Side-chain changes in a minibinder for a Salibacter nucleotidyltransferase domain-containing protein

The target is a nucleotidyltransferase domain-containing protein from Salibacter.

Target sequence: MDHGLTQFTIDRIREILGRYPQVQKAILIGDRARGDYGDKTDIELALEGKDIDISLLFMIDNDLVDLLLPYEVDLIRFSRVKNPELKKHIEEEGETLFEK

Starting binder sequence: QEEEDIEELKEDAEEILKLLKRSNSPDSEIIASIIEAIIELLDKNHKGDPIFDQFPEFFADFKRVRRYSSNRLNAKLIDFFFKQLDKYDKYGIY

This is the structural model for those sequences.
Amino acid sequence: MDHGLTQFTIDRIREILGRYPQVQKAILIGDRARGDYGDKTDIELALEGKDIDISLLFMIDNDLVDLLLPYEVDLIRFSRVKNPELKKHIEEEGETLFEK
Amino acid sequence: QEEEDIEELKEDAEEILKLLKRSNSPDSEIIASIIEAIIELLDKNHKGDPIFDQFPEFFADFKRVRRYSSNRLNAKLIDFFFKQLDKYDKYGIY
């Protein structure tokens, strides 16, 4: 699993996601999941769960921004994914970072 | 199909607008007006071109208001909304 994130960073993200019972799974996607990353490559997470609306997504984003990581953490909702190329990417190259 | 995806983005933008109006800050009305303009542009969005490229004047206004915002919650909300628009441009409506 080569995404360039330290276990310390993963644990901090997991702690924040665990505060939200609606979030049941978080899948690392994008360039980090492909192994195509540098020190400042953003973290992209597809969140899976029950009734994750945009207000909840903002609350999670707000907590993640407060970690002051040297890169962005971008959130999408897996239930909203309709693009077949993105869906295939998540299914084939996505890496589960959090799961209840 | 694609109209359903745009409607979902508009619903998200309208919920973000509600959060902004509740923040009760001095710059909230200006930011709300910009978000309302973006919602109107989403109604007129022509598929195939990124949102950021179609209406650069409105996004320049958005960035300017963000730079001068004195309210940290509003600044975070603006940045969050910008990320969501960027994901739309990158992936389409997911």

All structures and binding effects here are model predictions, so experiments might show something different.

1. Flag on Y94A in the starting binder: a predicted affinity gain. The binder's terminal Y94 lies against target I76, R80 and V81 and makes backbone hydrogen bonds with K82 and N83. A94 gives these up and hydrogen-bonds through its backbone to target R77, while binder I93 picks up contacts with I76 and V81. Removing the ring may let the tail settle with isoleucine on this nonpolar patch. This variant becomes the baseline, the best design so far, on which the next variant is built.

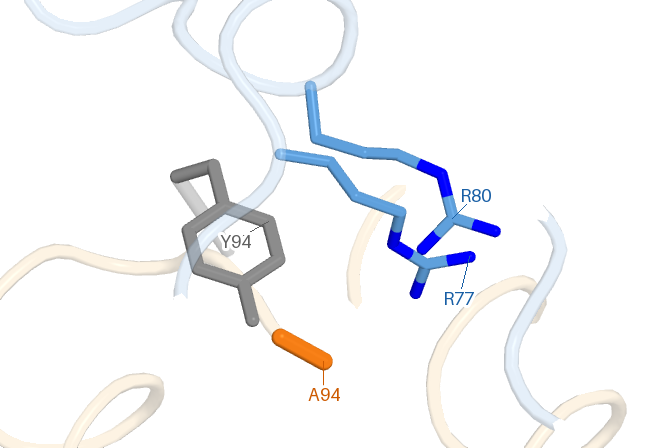
Y94A near target R77 and R80, with the old side chain in gray, the new one in orange and target residues in blue. Only one of the repeated predictions is pictured each time, with dashes for its possible hydrogen bonds; the text goes by what most predictions agree on, which may be fewer bonds.

2. When D12E, L77Y and A94E are introduced into the baseline, predicted binding is greatly weakened, and the binder can no longer be placed reliably. In the baseline, D12 in helix 1 touches target I54 and forms salt bridges with R77 and R80, L77 in helix 4 meets target F58, and A94 sits in the tail. All three replacements are larger, so crowding is plausible, but their effects cannot be separated. The baseline stays.

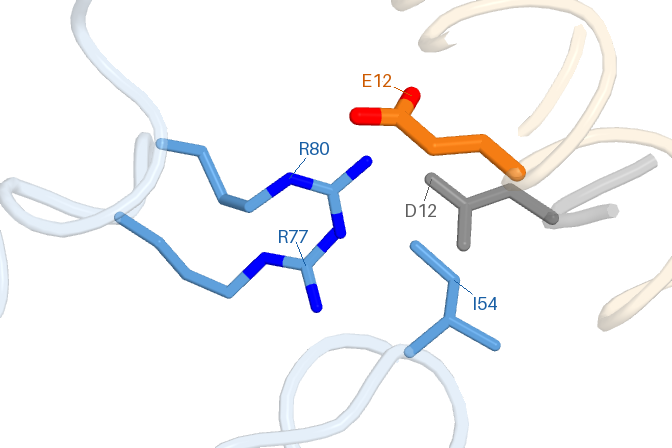
D12E with target I54, R77 and R80.

3. If F80V is introduced, the predicted verdict for binding is severe impairment, with no dependable bound arrangement. Binder F80 reaches from helix 4 to target I54, L57, F58 and D61, a largely hydrophobic helical surface. Valine is also nonpolar, but it is much shorter and less suited to a helix. This single mutation suggests that the site needs reach and bulk as well as hydrophobicity. F80 is kept.

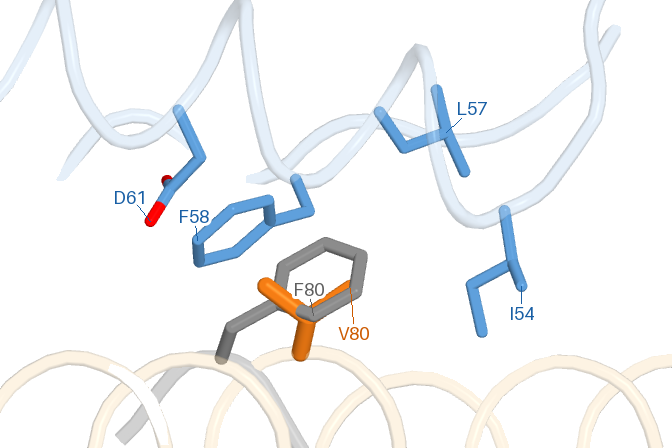
F80V with target I54, L57, F58 and D61.

4. The verdict on I16E, Y91F and I93R is sharply reduced predicted binding, and the position of the binder is uncertain. In the baseline, I16 touches target I54, Y91 hydrogen-bonds to target E44 and touches L86, and I93 rests on target I76, R80 and V81. The variant replaces two nonpolar side chains with charges and removes a hydrogen-bonding hydroxyl. Any of these could matter, and none is carried forward.

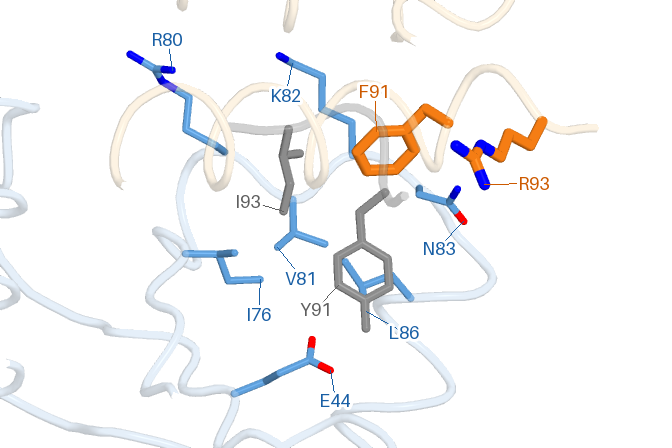
Y91F and I93R, overlaid on the earlier pose, with target E44, I76, R80, V81 and L86.

5. With K83M, modelled binding weakens greatly. Binder K83, in helix 4, forms salt bridges with target D61 and E72 and a hydrogen bond to the V73 backbone. Methionine has a similar length but no charge, and it makes no lasting target contact. The binder shifts, and its K76 loses target N62 and D66. The lysine's positive tip appears to hold the helix against this acidic patch, and K83 stays.

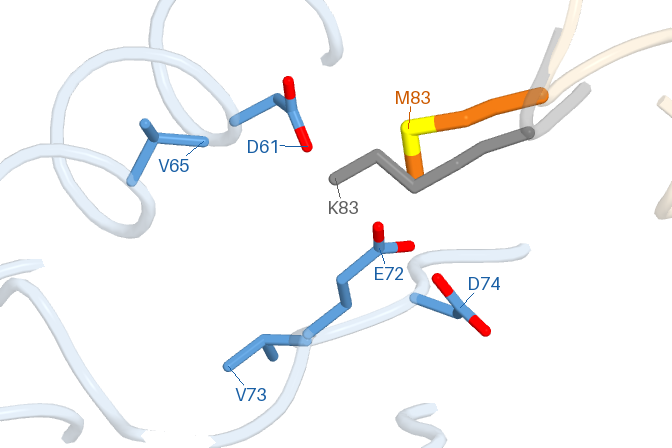
K83M with target D61, E72 and V73.

6. Flag on L77F: a large predicted affinity loss. Binder position 77 touches target F58 both before and after, and the only contact lost is a distant salt bridge between binder D5 and target K82. The contacts do not explain a drop this large. The rigid ring may fit less well than leucine, so an aromatic partner is no guarantee that an aromatic residue will help. L77 is kept.

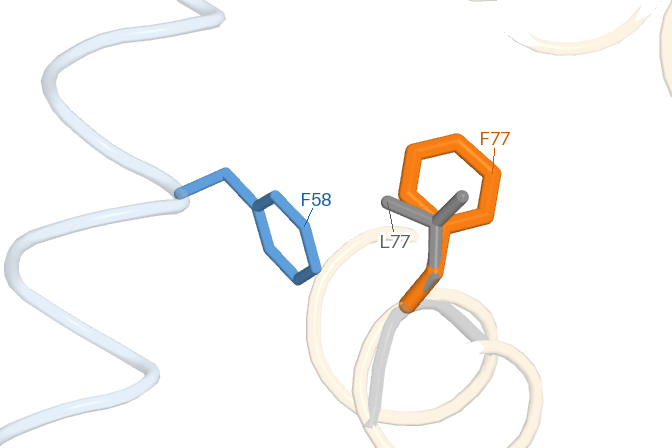
L77F beside target F58.

7. When K76E, Y91N and I93L are introduced, predicted binding is much weaker, and no trustworthy complex emerges. Baseline K76 lies against target F58, hydrogen-bonds to N62 and pairs with D66, which a glutamate would be expected to repel. Asparagine at binder position 91 probably lacks the reach to bridge target E44 and L86, and leucine reshapes the tail's nonpolar contact. The charge reversal is a reasonable suspect but is not isolated. The baseline stands.

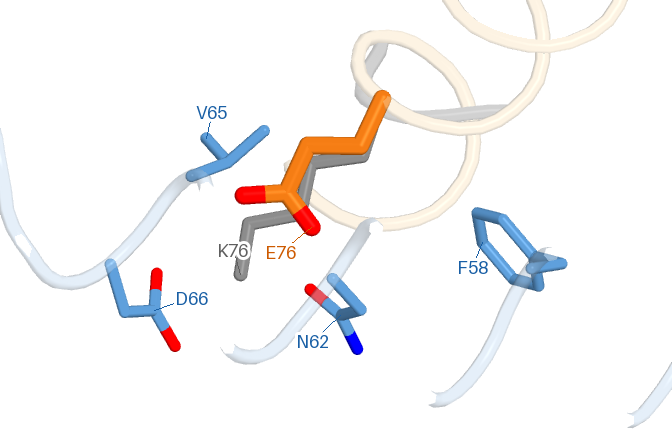
K76E, overlaid on the earlier pose, with target F58, N62, V65 and D66.

8. If E15R, L77A and Q84K are introduced, the computed verdict is strong impairment, with the binder's placement unresolved. In the baseline, E15 and Q84 both touch target I54, Q84 also hydrogen-bonds to the target L75 backbone, and L77 covers target F58. Alanine offers less nonpolar surface, and the two new positive charges may sit poorly near target R77. The causes cannot be told apart, and the variant is dropped.

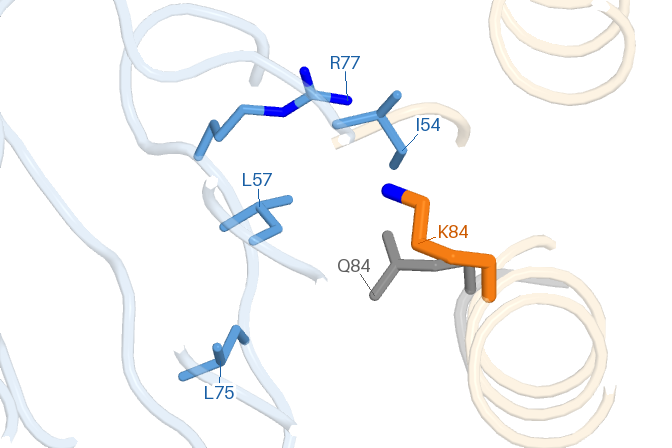
Q84K with target I54, L57, L75 and R77.

9. The verdict on I16L, K83Q and A94G is greatly reduced predicted binding. Binder L16 still touches target I54, while G94 only grazes target R77. Q83 makes a hydrogen bond to target D74 in place of the lysine's salt bridges with D61 and E72, and binder K87 loses its salt bridge with target E44. As with K83M, neutralizing position 83 accompanies a large loss, although the other mutations may contribute here. The baseline is unchanged.

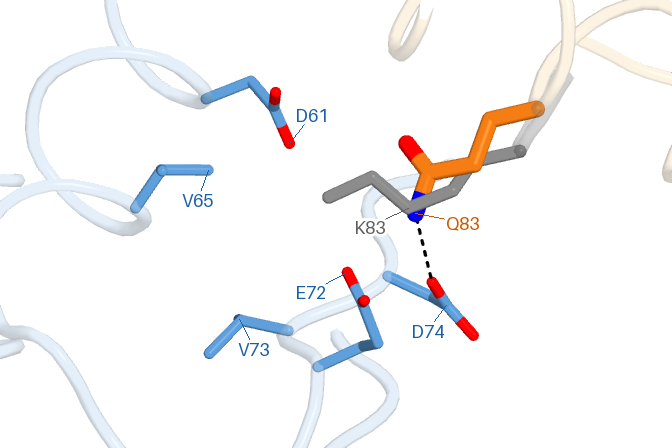
K83Q with target D61, E72, V73 and D74.

10. With E8L, F80Y and Y91F, predicted binding falls steeply, and the model cannot settle on a bound position. Baseline E8 forms salt bridges with target R80 and K82, which leucine cannot do. F80Y adds a hydroxyl at the mostly nonpolar site around target L57 and F58, while Y91F removes the hydroxyl suited to target E44. Each is a plausible mismatch, but none is tested alone. All three are discarded.

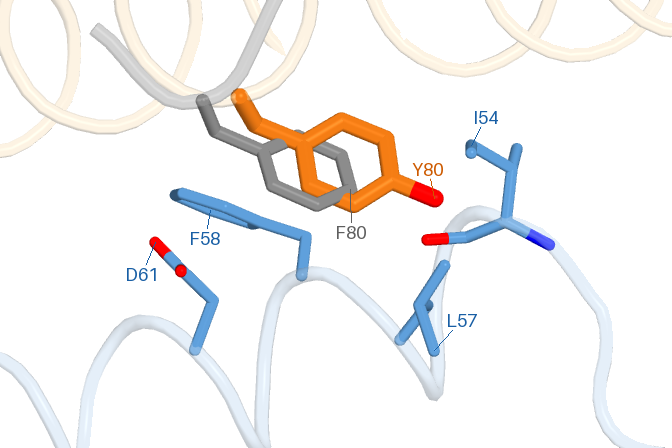
F80Y, overlaid on the earlier pose, with target I54, L57, F58 and D61.

11. Flag on E15P, F80Y and A94T: a large predicted affinity loss, without a credible docked structure. Binder E15 touches target I54 from within helix 1, where proline would probably disrupt the backbone hydrogen bonds. Threonine adds a branched side chain to the tail near target R77. F80Y now appears in two losing variants, which raises suspicion without showing that it is responsible. The baseline remains.

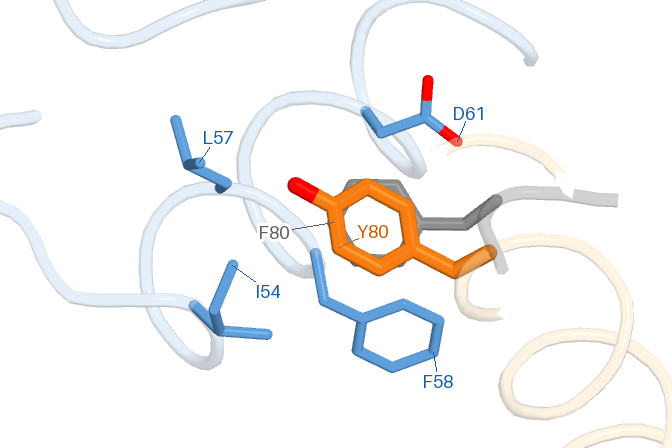
F80Y with target I54, L57, F58 and D61.

12. When L73Y is introduced, predicted binding is improved. Binder position 73, in helix 4, touches target F58 as either leucine or tyrosine. The gain comes even though binder K76 loses its contact and hydrogen bond with target N62. The broader ring may cover F58 better, although no new contact confirms this. Compare L77F: two leucines facing the same target residue respond oppositely to an aromatic replacement. This variant becomes the baseline.

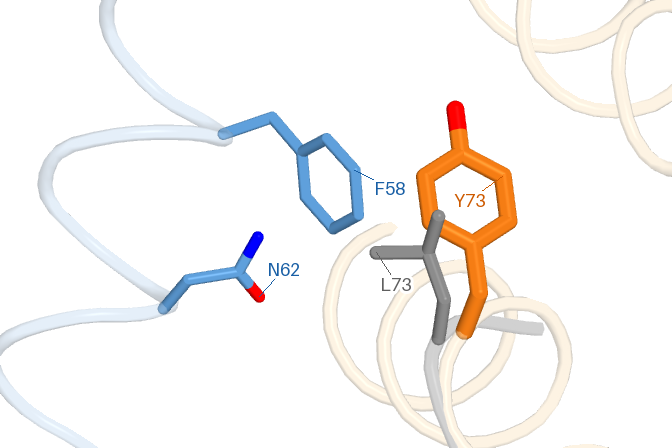
L73Y with target F58 and N62.

13. If E8M, K76F and K90F are introduced, the predicted verdict is impairment. Binder M8 stays against target R80 and K82 but cannot form their salt bridges. F76 gives up target D66 and lies against L57, F58 and D61, while F90 loses the pairing with target E44 and merely brushes R34. The binder shifts, and its L77 leaves F58. The new contacts apparently do not repay the lost charge pairs, and the baseline stays.

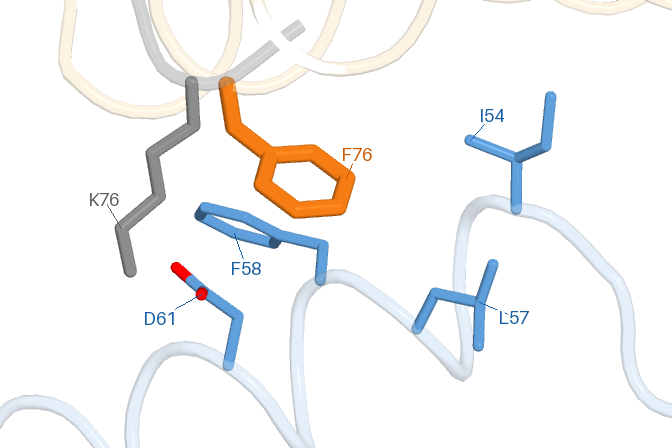
K76F, with the old binder overlaid on the new pose, beside target I54, L57, F58 and D61.

14. The verdict on G92A is strongly reduced predicted binding. Neither residue makes a lasting target contact from this position, just after helix 4. The neighbors change, however: binder Y91 trades packing against target E44 for contacts with I76 and N83, and binder I93 loses target I76. Glycine allows backbone angles that are costly for alanine, so it may provide the turn that positions the tail. G92 is kept.

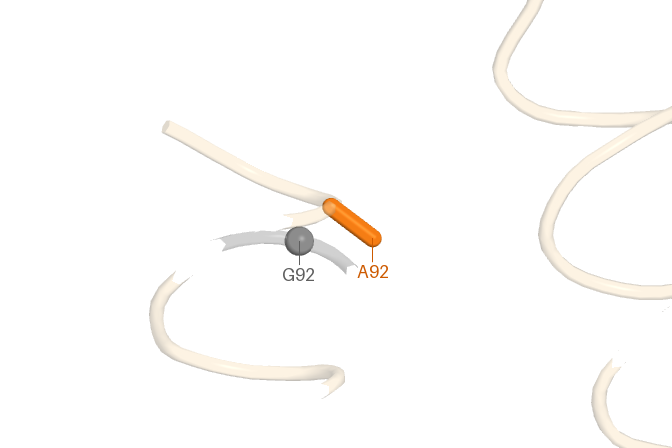
G92A, with no target residue close enough to be drawn.

15. With F80M, I93L and A94V, computed binding weakens greatly. Binder M80 still reaches target I54, L57 and F58 but loses D61. L93 gives up the isoleucine's contacts with target I76, V81 and L86, and V94 has no stable contact either. Although all three remain nonpolar, the altered shapes may both loosen the central contact and displace the tail. The blame cannot be divided, and the variant is dropped.

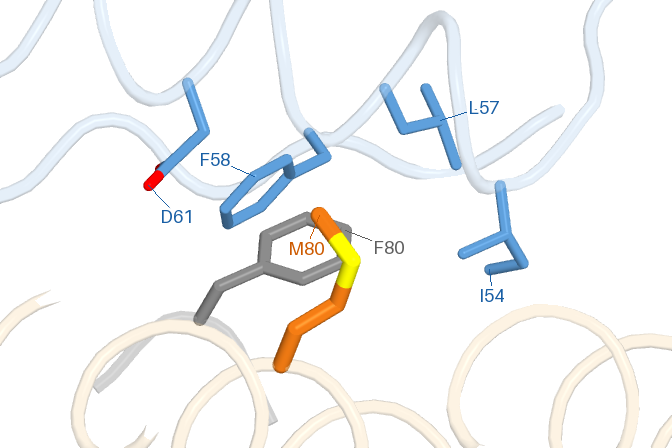
F80M with target I54, L57, F58 and D61.

16. Flag on E8Q, I16V and Y91F: a large predicted affinity loss. Binder Q8 still touches target R80 but loses the salt bridges with R80 and K82, and the shorter V16 hardly reaches target I54. F91 loses the tyrosine's hydrogen bond to target E44 along with its packing against I29, E44 and L86. The hydroxyl may hold the whole ring in place, though Y91F is not isolated. The baseline stands.

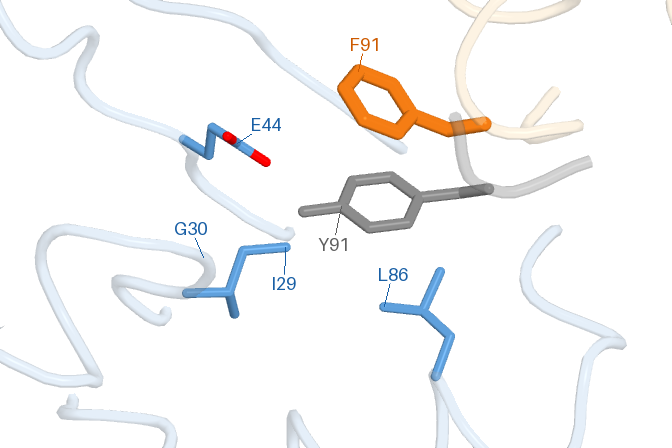
Y91F with target I29, G30, E44 and L86.

17. When D27K is introduced, predicted binding is greatly weakened. Binder position 27 lies in helix 2 and has no persistent target contact with either side chain. Elsewhere, binder Q84 loses its hydrogen bond to the target L75 backbone, and Y91 loses packing against target E44. The charge reversal might disturb the binder's own fold, but the contacts leave the cause unexplained. D27 is kept.

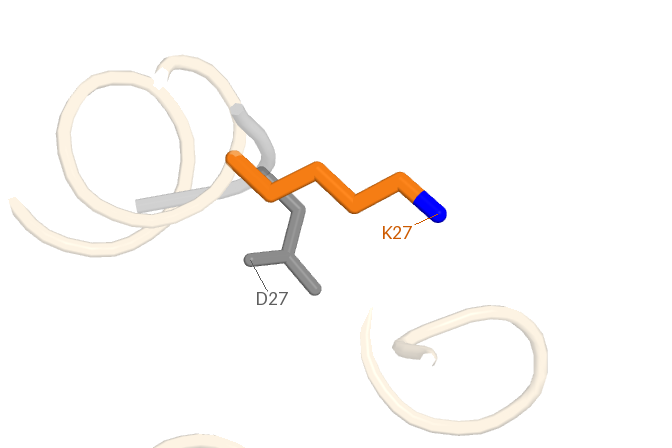
D27K, with no target residue close enough to be drawn.

18. If Q1S, K76R and I93E are introduced, the predicted verdict is improvement. Binder R76 keeps the contact with target F58 and the salt bridge with D66, and adds a contact with V65 and a hydrogen bond to N62. S1 loses the glutamine's contact with target K82, while E93 leaves target I76, V81 and L86 and only skims K82 and N83. Arginine's longer reach and extra hydrogen-bond donors are an attractive explanation, but credit belongs to the set. All three are carried forward.

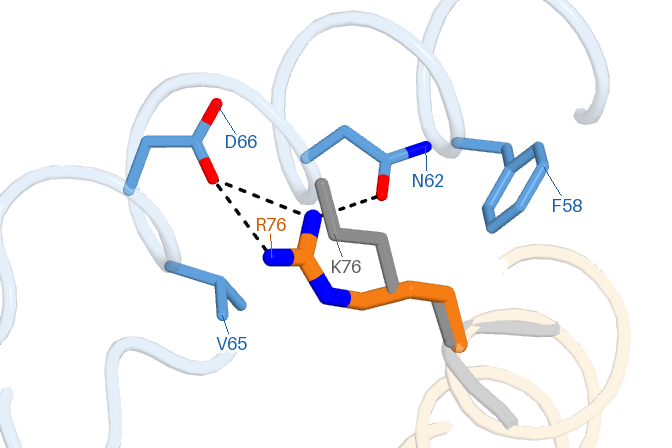
K76R with target F58, N62, V65 and D66.

This last variant is the best overall. It carries Q1S, L73Y, K76R, I93E and Y94A, has a confidently modelled interface, and is predicted to bind far better than the starting design.

Final binder sequence: SEEEDIEELKEDAEEILKLLKRSNSPDSEIIASIIEAIIELLDKNHKGDPIFDQFPEFFADFKRVRRYSSNRYNARLIDFFFKQLDKYDKYGEA

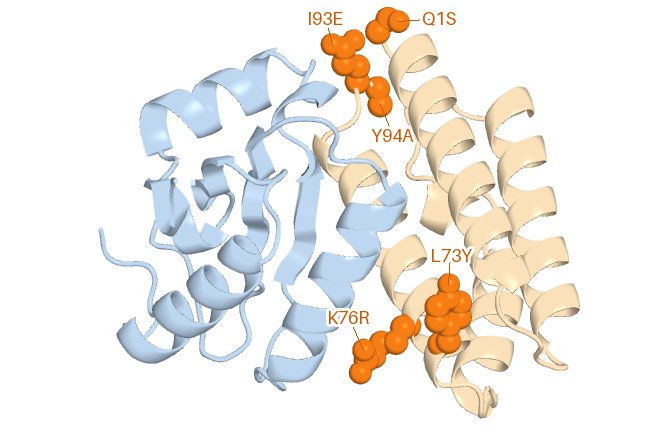
The final complex, with the target in pale blue, the binder in pale orange and side chains that differ from the start as orange spheres.

The predictions favor a binder that covers the target's hydrophobic helical face, I54, L57 and F58, with well-matched shapes. The clearest preferences, each backed by a single mutation, are phenylalanine over valine at binder position 80, leucine over phenylalanine at 77 and tyrosine over leucine at 73. Binder I16 and L19 extend this cover from helix 1.

Around that core, the predictions favor complementary charges. Helix 4 presents positive side chains to the target's acids: R76 to D66, K83 to D61 and E72, K87 to E44 and D74, and K90 to E44. Of these, only K83 is tested alone. Helix 1 presents acidic D5, E8 and D12 to target R77, R80 and K82. Polar links from binder Q84 to the target L75 backbone and from Y91 to target E44 are also retained, though the evidence for them comes from combined mutations.

In the binder's tail, the predictions favor glycine at 92 and alanine over tyrosine at 94, while a nonpolar residue at 93 appears dispensable in the final design. They argue against shrinking F80, putting a ring at 77, neutralizing K83, and assuming that residues without target contacts, such as binder D27 and G92, are free to change.